The target is a bacterial cupin type-2 domain-containing protein.

Target sequence: MEPRIFSVEKHIRPSDGEPIRSVVLATKDSTVVVWHAHPGQEIAAHIHPHGQDTWTVISGEAEYYQGDGMVAHLKAGDIAIAKPGQVHGALNSGSVPFVFVSVVGSASGNAGFALAEK

Starting minibinder: MSRRERRRVRRYVRRLRRMGPGDALMAVGNNVIYIDADGERLVMTAREFREAIKVLKRRGKLPPRLARFFRLLRQQNAI

Backbone model:
Amino acid sequence: MEPRIFSVEKHIRPSDGEPIRSVVLATKDSTVVVWHAHPGQEIAAHIHPHGQDTWTVISGEAEYYQGDGMVAHLKAGDIAIAKPGQVHGALNSGSVPFVFVSVVGSASGNAGFALAEK
Amino acid sequence: MSRRERRRVRRYVRRLRRMGPGDALMAVGNNVIYIDADGERLVMTAREFREAIKVLKRRGKLPPRLARFFRLLRQQNAI
Repeated sequence: MEPRIFSVEKHIRPSDGEPIRSVVLATKDSTVVVWHAHPGQEIAAHIHPHGQDTWTVISGEAEYYQGDGMVAHLKAGDIAIAKPGQVHGALNSGSVPFVFVSVVGSASGNAGFALAEK
Repeated sequence: MSRRERRRVRRYVRRLRRMGPGDALMAVGNNVIYIDADGERLVMTAREFREAIKVLKRRGKLPPRLARFFRLLRQQNAI
């Protein structure tokens, strides 16, 4: 029987380089990822042409990119939605680790990636 | 890498080196798609794209936007 319950803490992969995309589970319906960013680290601004990316903030805080220079503040407990084609990314401008869970949903299982400006 | 693949990568290097500000890039599945300002499309496999990036980096000719896109794909485990 495949596991159905996972621990965020066990999937945290801190990195002194780029933040690591730590996959919890990838299925044809969605991909669940845990992200960890040290202060000053960034999840680069991008779009998913064919999927929604839902972020749930576990701990810390960040500046959330929304495109066109629009930036919102994320903190623990917040949920951020990027619908297909919506710019998203984040900078940990705080003083503690920023940890969130990302769920990318796609009917075909392939949301795609395109470069975007903050 | 096959002779045909090497010829394609050389063509891709020439096209990507000239990337302009209005050009678009996306990755879907195992493909990287480049669309210039005239709407002309270049479809590459992820492997061919990586090889083209290596050549451009080695020659010091990698456009900044292409470097940012490659970084995005690496960060997202999409390349």

All structures and binding effects described here were predicted by computer, not measured.

The first step changed the binder's Met26, a strand residue resting against target Ala114, to Phe. For this variant, predicted binding was about unchanged. The ring also rested on Ala114, as binder Phe69 now did, suggesting that either hydrophobic side chain could serve. The starting design remained the reference, the best design so far and the basis for the next mutation.

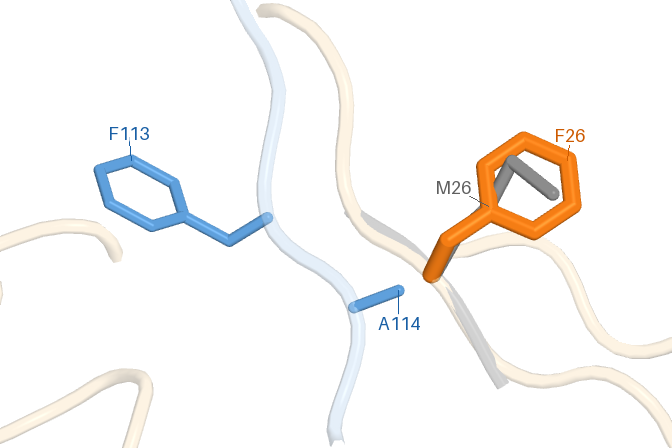
Met26 to Phe, with the old side chain in gray, the new one in orange and target Phe113 and Ala114 in blue. Each close-up shows one of several predicted models, with close polar atoms joined by dashes; the text goes by what most predictions agree on, which may be fewer bonds.

Next came Ala27 to Leu, at a strand position whose backbone hydrogen-bonded to that of target Phe113. With this mutation, binding was expected to weaken. Leucine kept the bond and packed against Phe113, and binder Leu25 gained a backbone bond to target Leu115, while binder Gln76 lost touch with target Trp35. These contacts did not readily explain the decline.

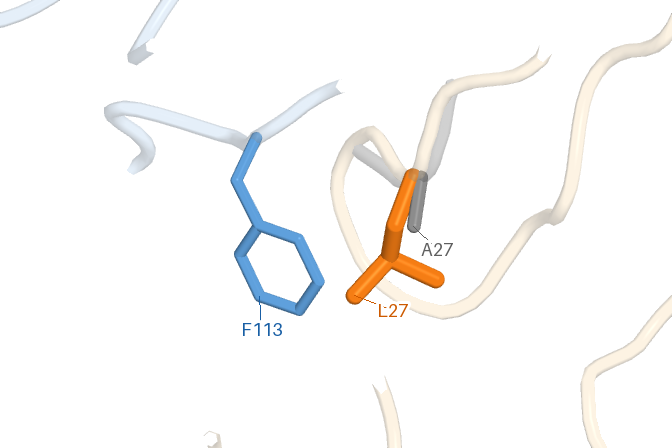
Ala27 to Leu beside target Phe113.

The third step combined Met26 to Phe, Ala27 to Val and Gln76 to Glu. Gln76, in the binder's third helix, had hydrogen-bonded to target Arg21 and lain against Trp35 and Phe113. Predicted binding trailed far behind that of the reference, and no reliable complex emerged. A negative charge among aromatic rings may have been costly, although the effect could not be pinned on one mutation.

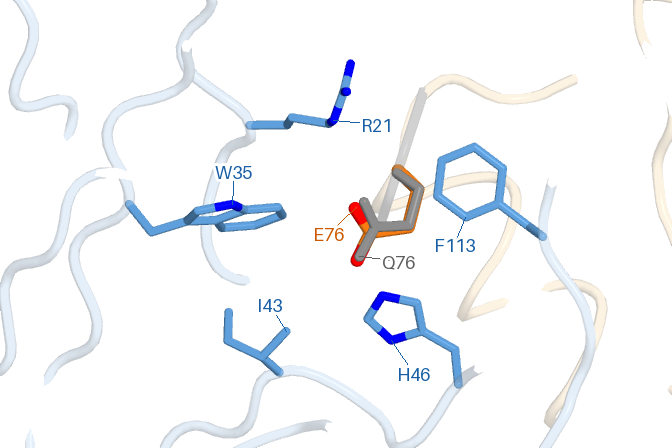
Gln76 to Glu, overlaid on the reference pose, with target Arg21, Trp35 and Phe113.

Gln75 to Tyr altered the neighboring helix position. The glutamine had nestled against target Trp35 and Ile43 while hydrogen-bonding to Glu18 and the backbone of Glu42 and Ala44. Relative to the reference, this made a far poorer predicted binder, with no dependable placement on the target. A bulky ring probably could not reproduce the bonds of a slim amide.

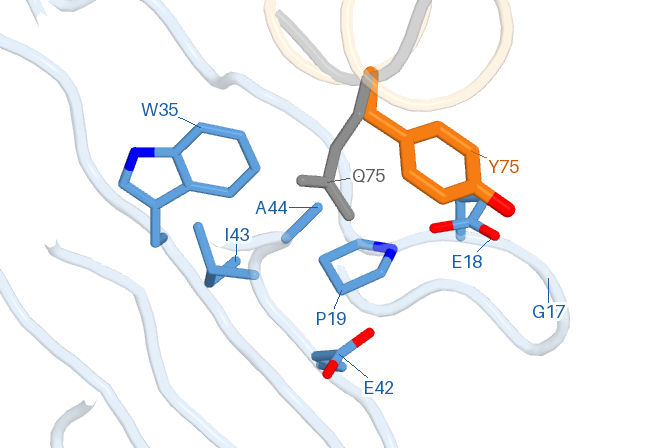
Gln75 to Tyr, overlaid on the reference pose, among target Glu18, Trp35, Glu42, Ile43 and Ala44.

One helical turn earlier, Leu72 to Glu replaced a side chain that leaned on target His46. Predicted affinity fell sharply, and the binding arrangement became uncertain. Burying a carboxylate means stripping away its water, a cost this site seemingly could not repay.

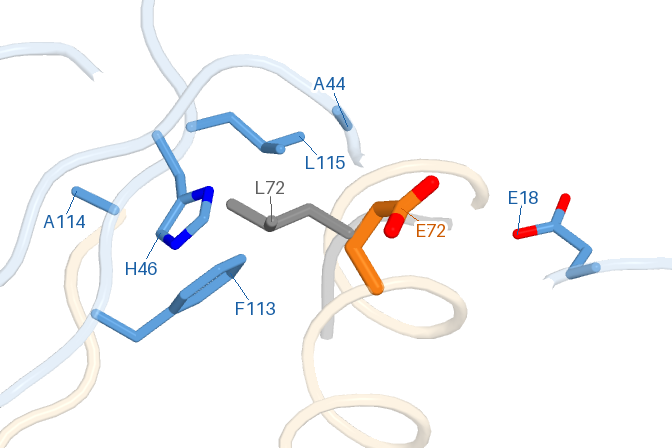
Leu72 to Glu near target His46, Phe113 and Leu115.

The following step paired Gly29 to Asn, in a loop that grazed target Asn110, with Leu72 to Ser, opposite target His46. The variant was computed to bind much less strongly than the reference and could not be placed reliably. Small, polar serine may have left leucine's space unfilled, though losing the flexible glycine could also have mattered.

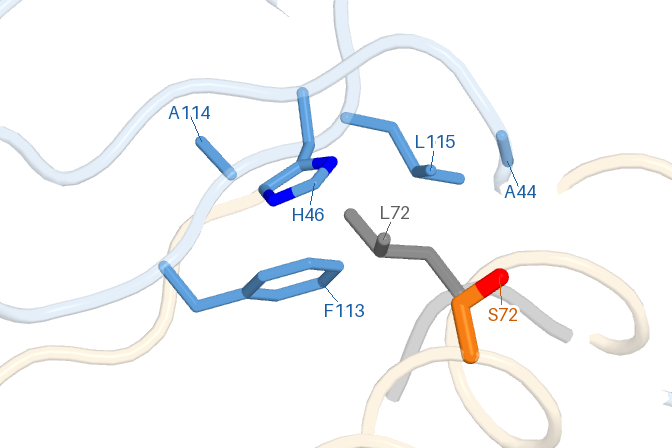
Leu72 to Ser with target Ala44, His46, Phe113 and Leu115.

Gln75 to Arg revisited the amide that bonded to target Glu18 and the nearby backbone. For this variant, modelled binding deteriorated greatly, leaving no convincing complex. Arginine might seem a good partner for the target's glutamates, but its longer reach probably did not match the hydrogen-bond geometry.

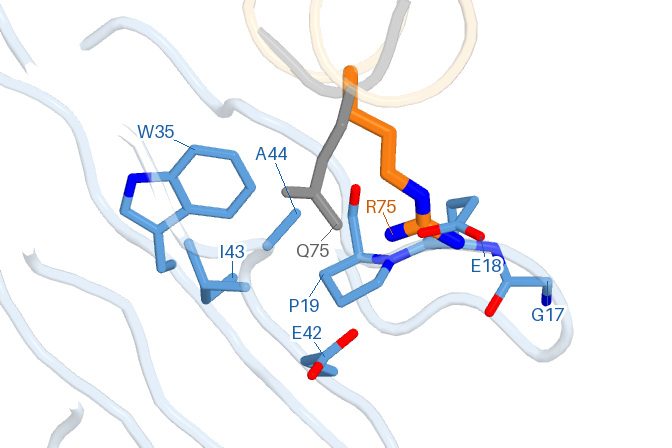
Gln75 to Arg, overlaid on the reference pose, with target Glu18, Trp35 and Glu42.

Arg71 to Pro changed a third-helix residue that formed salt bridges with target Glu18 and Glu42. With proline in place, binding was expected to weaken drastically, and no trustworthy pose was found. Proline carries no charge and lacks the backbone NH that a helix uses, so it probably both removed the bridges and disturbed the helix.

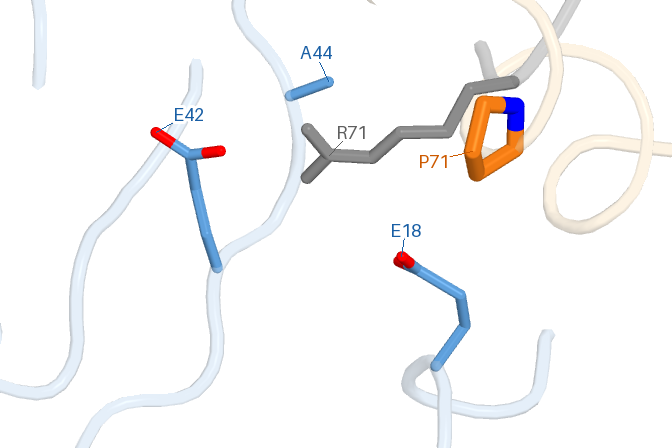
Arg71 to Pro, overlaid on the reference pose, beside target Glu18, Glu42 and Ala44.

Gln75 to Asn kept the amide that reached target Glu18, Glu42 and Ala44 but shortened its stalk by one carbon. Predicted binding fell far short of the reference. Asparagine bonded to the backbone of target Pro19 instead. The helix gained packing on target Phe113, but lost its salt bridges to Glu42 and Glu117 and the contact between binder Leu72 and target His46. Length apparently mattered along with chemistry.

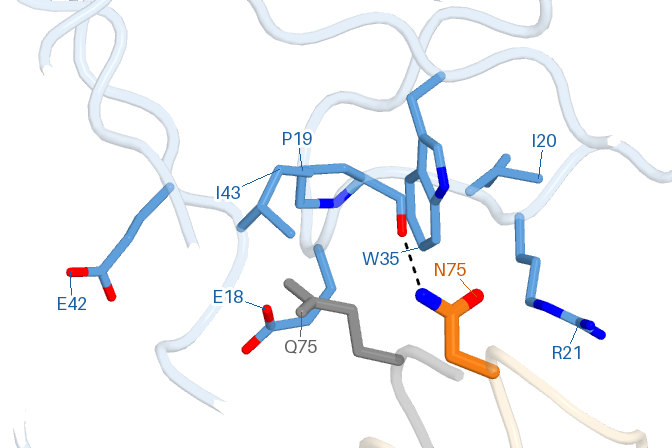
Gln75 to Asn among target Glu18, Pro19, Trp35 and Glu42.

The tenth step joined Arg47 to Glu, in the second helix and without a lasting target contact, to Arg65 to Lys, at a third-helix position that brushed target Leu115. Together they made a better predicted binder, which became the new reference. Lys65 settled against Leu115, binder Leu25 bonded to that residue's backbone, and binder Ala27 and Leu72 packed on target Phe113, while binder Gln76 left target Trp35. Lysine may have fitted better, or the lower positive charge may have helped. Much the same contacts had appeared with Ala27 to Leu, so they alone could not explain the gain.

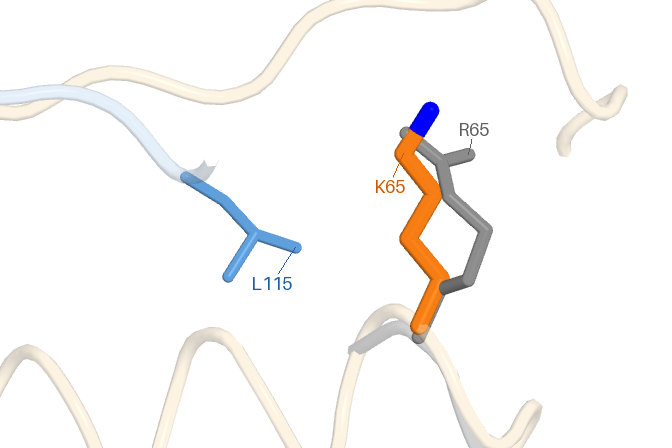
Arg65 to Lys beside target Leu115.

On that background came Lys65 to Ile and Leu72 to Tyr. Both old residues touched target Leu115, and the leucine also met His46 and Phe113. Predicted affinity dropped steeply, with no well-defined complex. Tyrosine may have been too large or polar for leucine's niche, though the change at binder position 65 could have shared the blame.

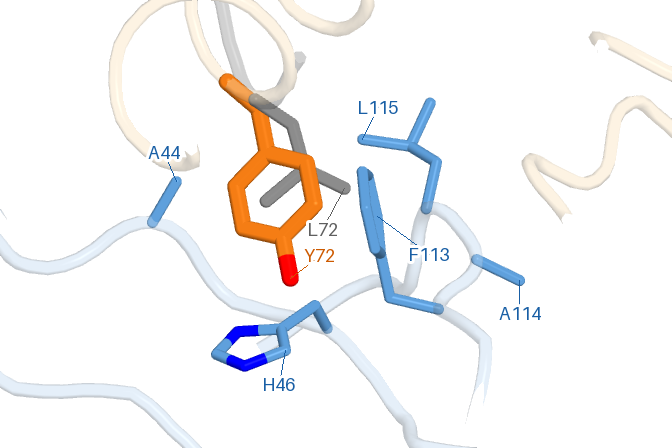
Leu72 to Tyr, overlaid on the reference pose, with target His46, Phe113 and Leu115.

Next were Arg15 to Glu in the first helix, and Ala24 to Ile and Ala27 to Lys in the strand. Only Ala27 had a steady partner, target Phe113. This variant was modelled to bind more strongly than the reference, and all three mutations were carried forward. Lys27 kept the backbone bond and packing, while the other two still made no sustained contact, leaving the gain unexplained at the interface. One possibility is that isoleucine, which favors strands, steadied the binder.

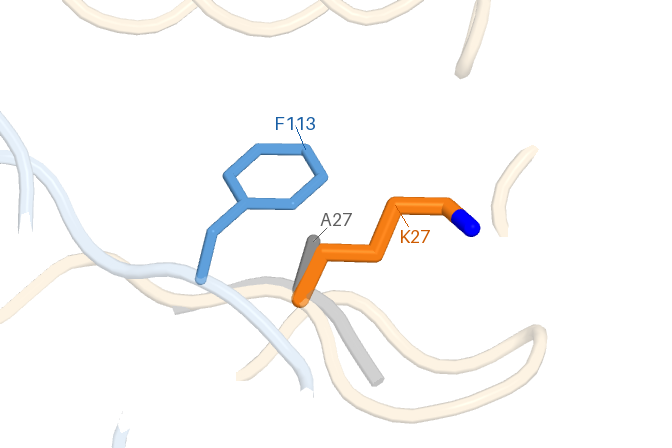
Ala27 to Lys against target Phe113.

Arg68 to Val replaced a third-helix residue that lay along target Leu115 and formed a salt bridge with Glu117. For this variant, predicted binding worsened severely. Valine still touched Leu115 but could not pair with the glutamate, suggesting that a long, positively charged side chain suited this spot better than a short, branched one.

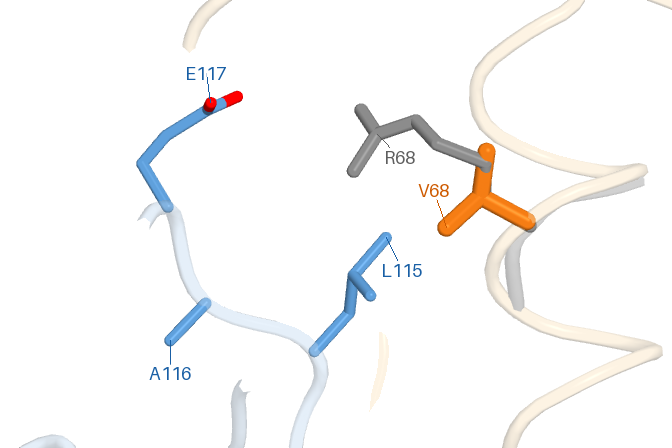
Arg68 to Val with target Leu115, Ala116 and Glu117.

Back in the strand, Val28 to Glu changed a residue that only skimmed target His50, Asn110 and Gly112. With this mutation, binding was expected to strengthen, and the variant became the reference. Glu28 hydrogen-bonded to target His50, and binder Leu25 gained packing on target Leu115. The longer side chain probably helped by bringing a hydrogen-bond acceptor within reach of the histidine.

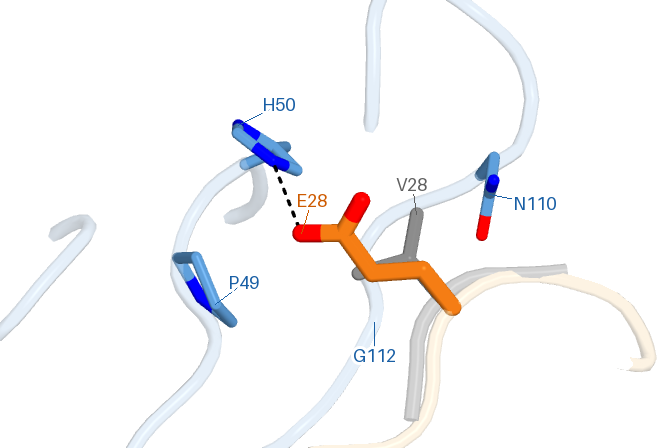
Val28 to Glu near target Pro49, His50, Asn110 and Gly112.

The next step combined Lys27 to Glu, Lys65 to Val and Leu73 to Phe. Lys27 and the third helix's Leu73 had both rested on target Phe113, and Lys65 on target Leu115. Computed binding lagged far behind the reference. Glu27 kept its backbone bond but lost its packing, Val65 scarcely reached Leu115, and binder Leu25 stopped packing there. Binder Phe73 and Phe69 both met target Phe113, but apparently could not make up for the looser fit elsewhere. No single mutation could be held responsible.

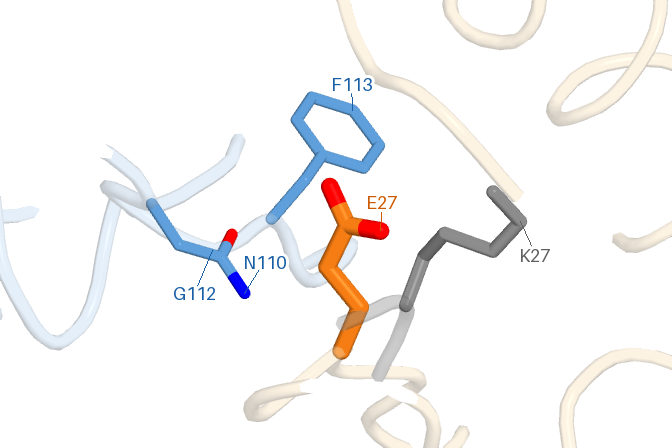
Lys27 to Glu with target Asn110, Gly112 and Phe113.

Phe69 to Leu, at a helix position touching target Leu115, came with Gln75 to Ile, at the hydrogen-bonding site beside target Trp35. Relative to the reference, the pair made a much poorer predicted binder whose position on the target was unresolved. Isoleucine's side chain cannot form hydrogen bonds, a likely cause given the other replacements of Gln75, though Leu69 was never tested alone.

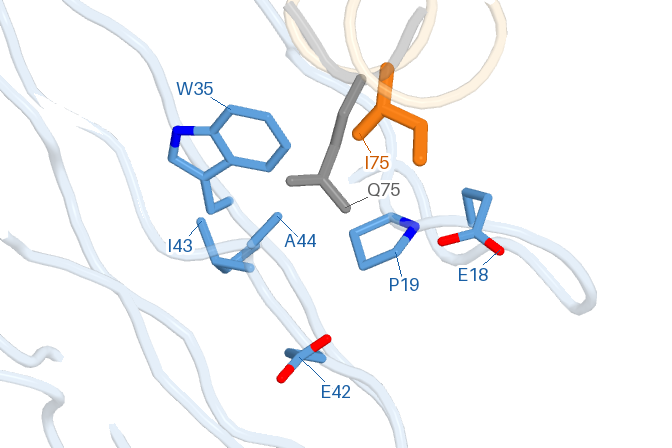
Gln75 to Ile among target Glu18, Trp35, Glu42, Ile43 and Ala44.

Another step brought Arg7 to Leu, Lys27 to Val and Lys57 to Arg. Positions 7 and 57, in the binder's first and second helices, had no regular target partners, whereas Lys27 met target Phe113. Predicted affinity stayed about level, and the reference was kept. Val27 preserved the backbone bond and packing, although binder Gln76 lost its bond to target Arg21. A positive charge at position 27 thus seemed dispensable in this combination.

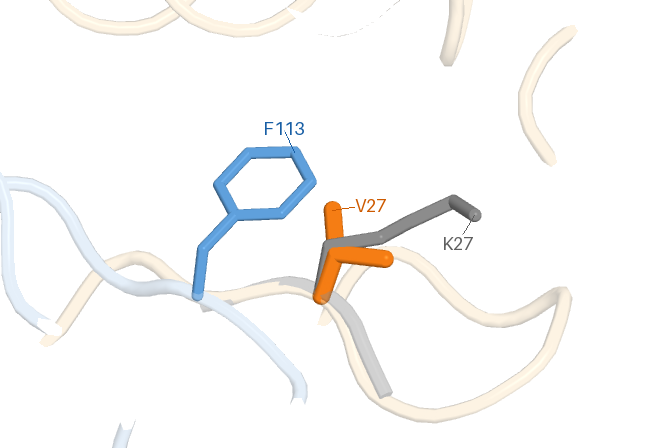
Lys27 to Val beside target Phe113.

Leu73 to Trp enlarged a helix residue that sat against target Phe113. The variant was computed to bind less strongly than the reference. Tryptophan kept that contact and neighboring helix residues gained packing, but binder Leu25 lost both its backbone bond and its packing with target Leu115, and binder Gln76 let go of target Arg21. The large ring may have nudged the strand out of place.

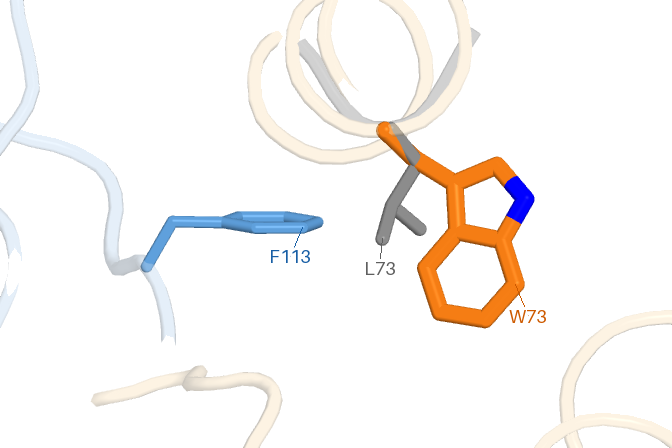
Leu73 to Trp against target Phe113.

Arg68 to Lys was then paired with Gln76 to Met. The arginine had engaged target Leu115 and Glu117, and the glutamine target Arg21 and Phe113. Predicted binding resembled that of the reference, which stayed in place. Lys68 kept the packing without the salt bridge, while Met76 lay against target His46 and Phe113 with no bond to Arg21. Either those polar links were not essential, or methionine's packing offset their loss.

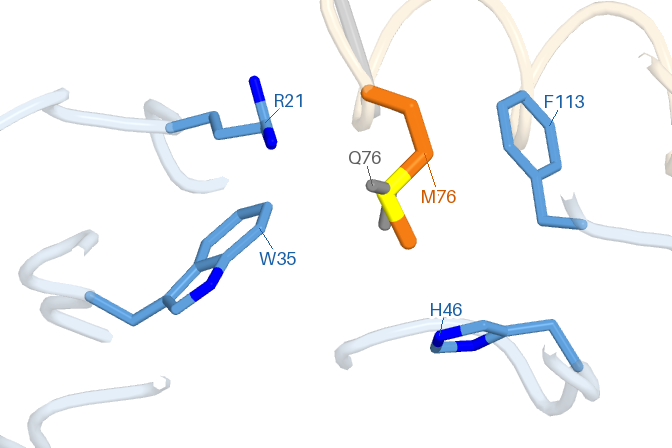
Gln76 to Met with target Arg21, Trp35, His46 and Phe113.

The best design overall was therefore the one reached with Val28 to Glu, which also carried Arg15 to Glu, Ala24 to Ile, Ala27 to Lys, Arg47 to Glu and Arg65 to Lys. It was predicted to bind far better than the start, with a confidently modelled interface.

Final sequence: MSRRERRRVRRYVRELRRMGPGDILMKEGNNVIYIDADGERLVMTAEEFREAIKVLKRRGKLPPKLARFFRLLRQQNAI

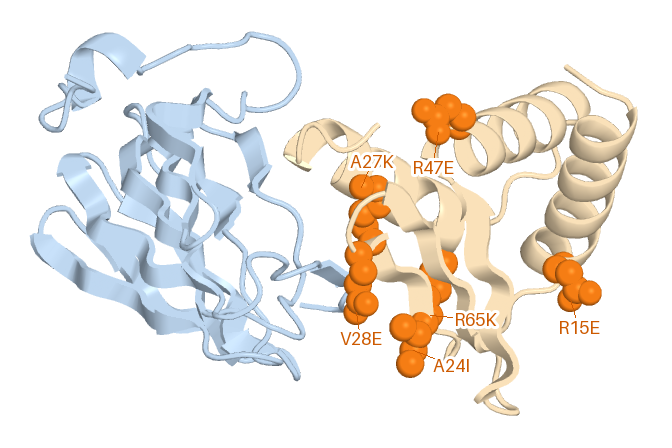
The final complex, with the target in pale blue, the binder in pale orange and side chains that differ from the start as orange spheres.

For this target, the predictions favored a binder that held the stretch from Phe113 to Leu115 with both a strand and a helix. In the binder's strand, positions 25 and 27 paired with the target backbone, position 26 accepted Met or Phe, and Glu28 reached target His50, the only gain traced to a single mutation. Lys and Val both served at position 27, whereas Leu did worse than Ala, and Glu appeared only in a much poorer combination.

Along the binder's third helix, the predictions most clearly favored Gln75, an amide of just the length to reach target Glu18 and the backbone of Glu42 and Ala44, and Leu72, a medium-sized hydrophobic residue against target His46, Phe113 and Leu115. They also favored binder Arg71 facing target Glu18 and Glu42, and long, positive side chains at 65 and 68, which joined Phe69 around target Leu115. Binder position 73 preferred Leu to Trp, and 76 accepted Met when paired with Lys68. The changes to avoid were any of the tested replacements for Gln75, polar or bulky residues at 72, proline within the helix, and short, branched residues at 68 and possibly 65.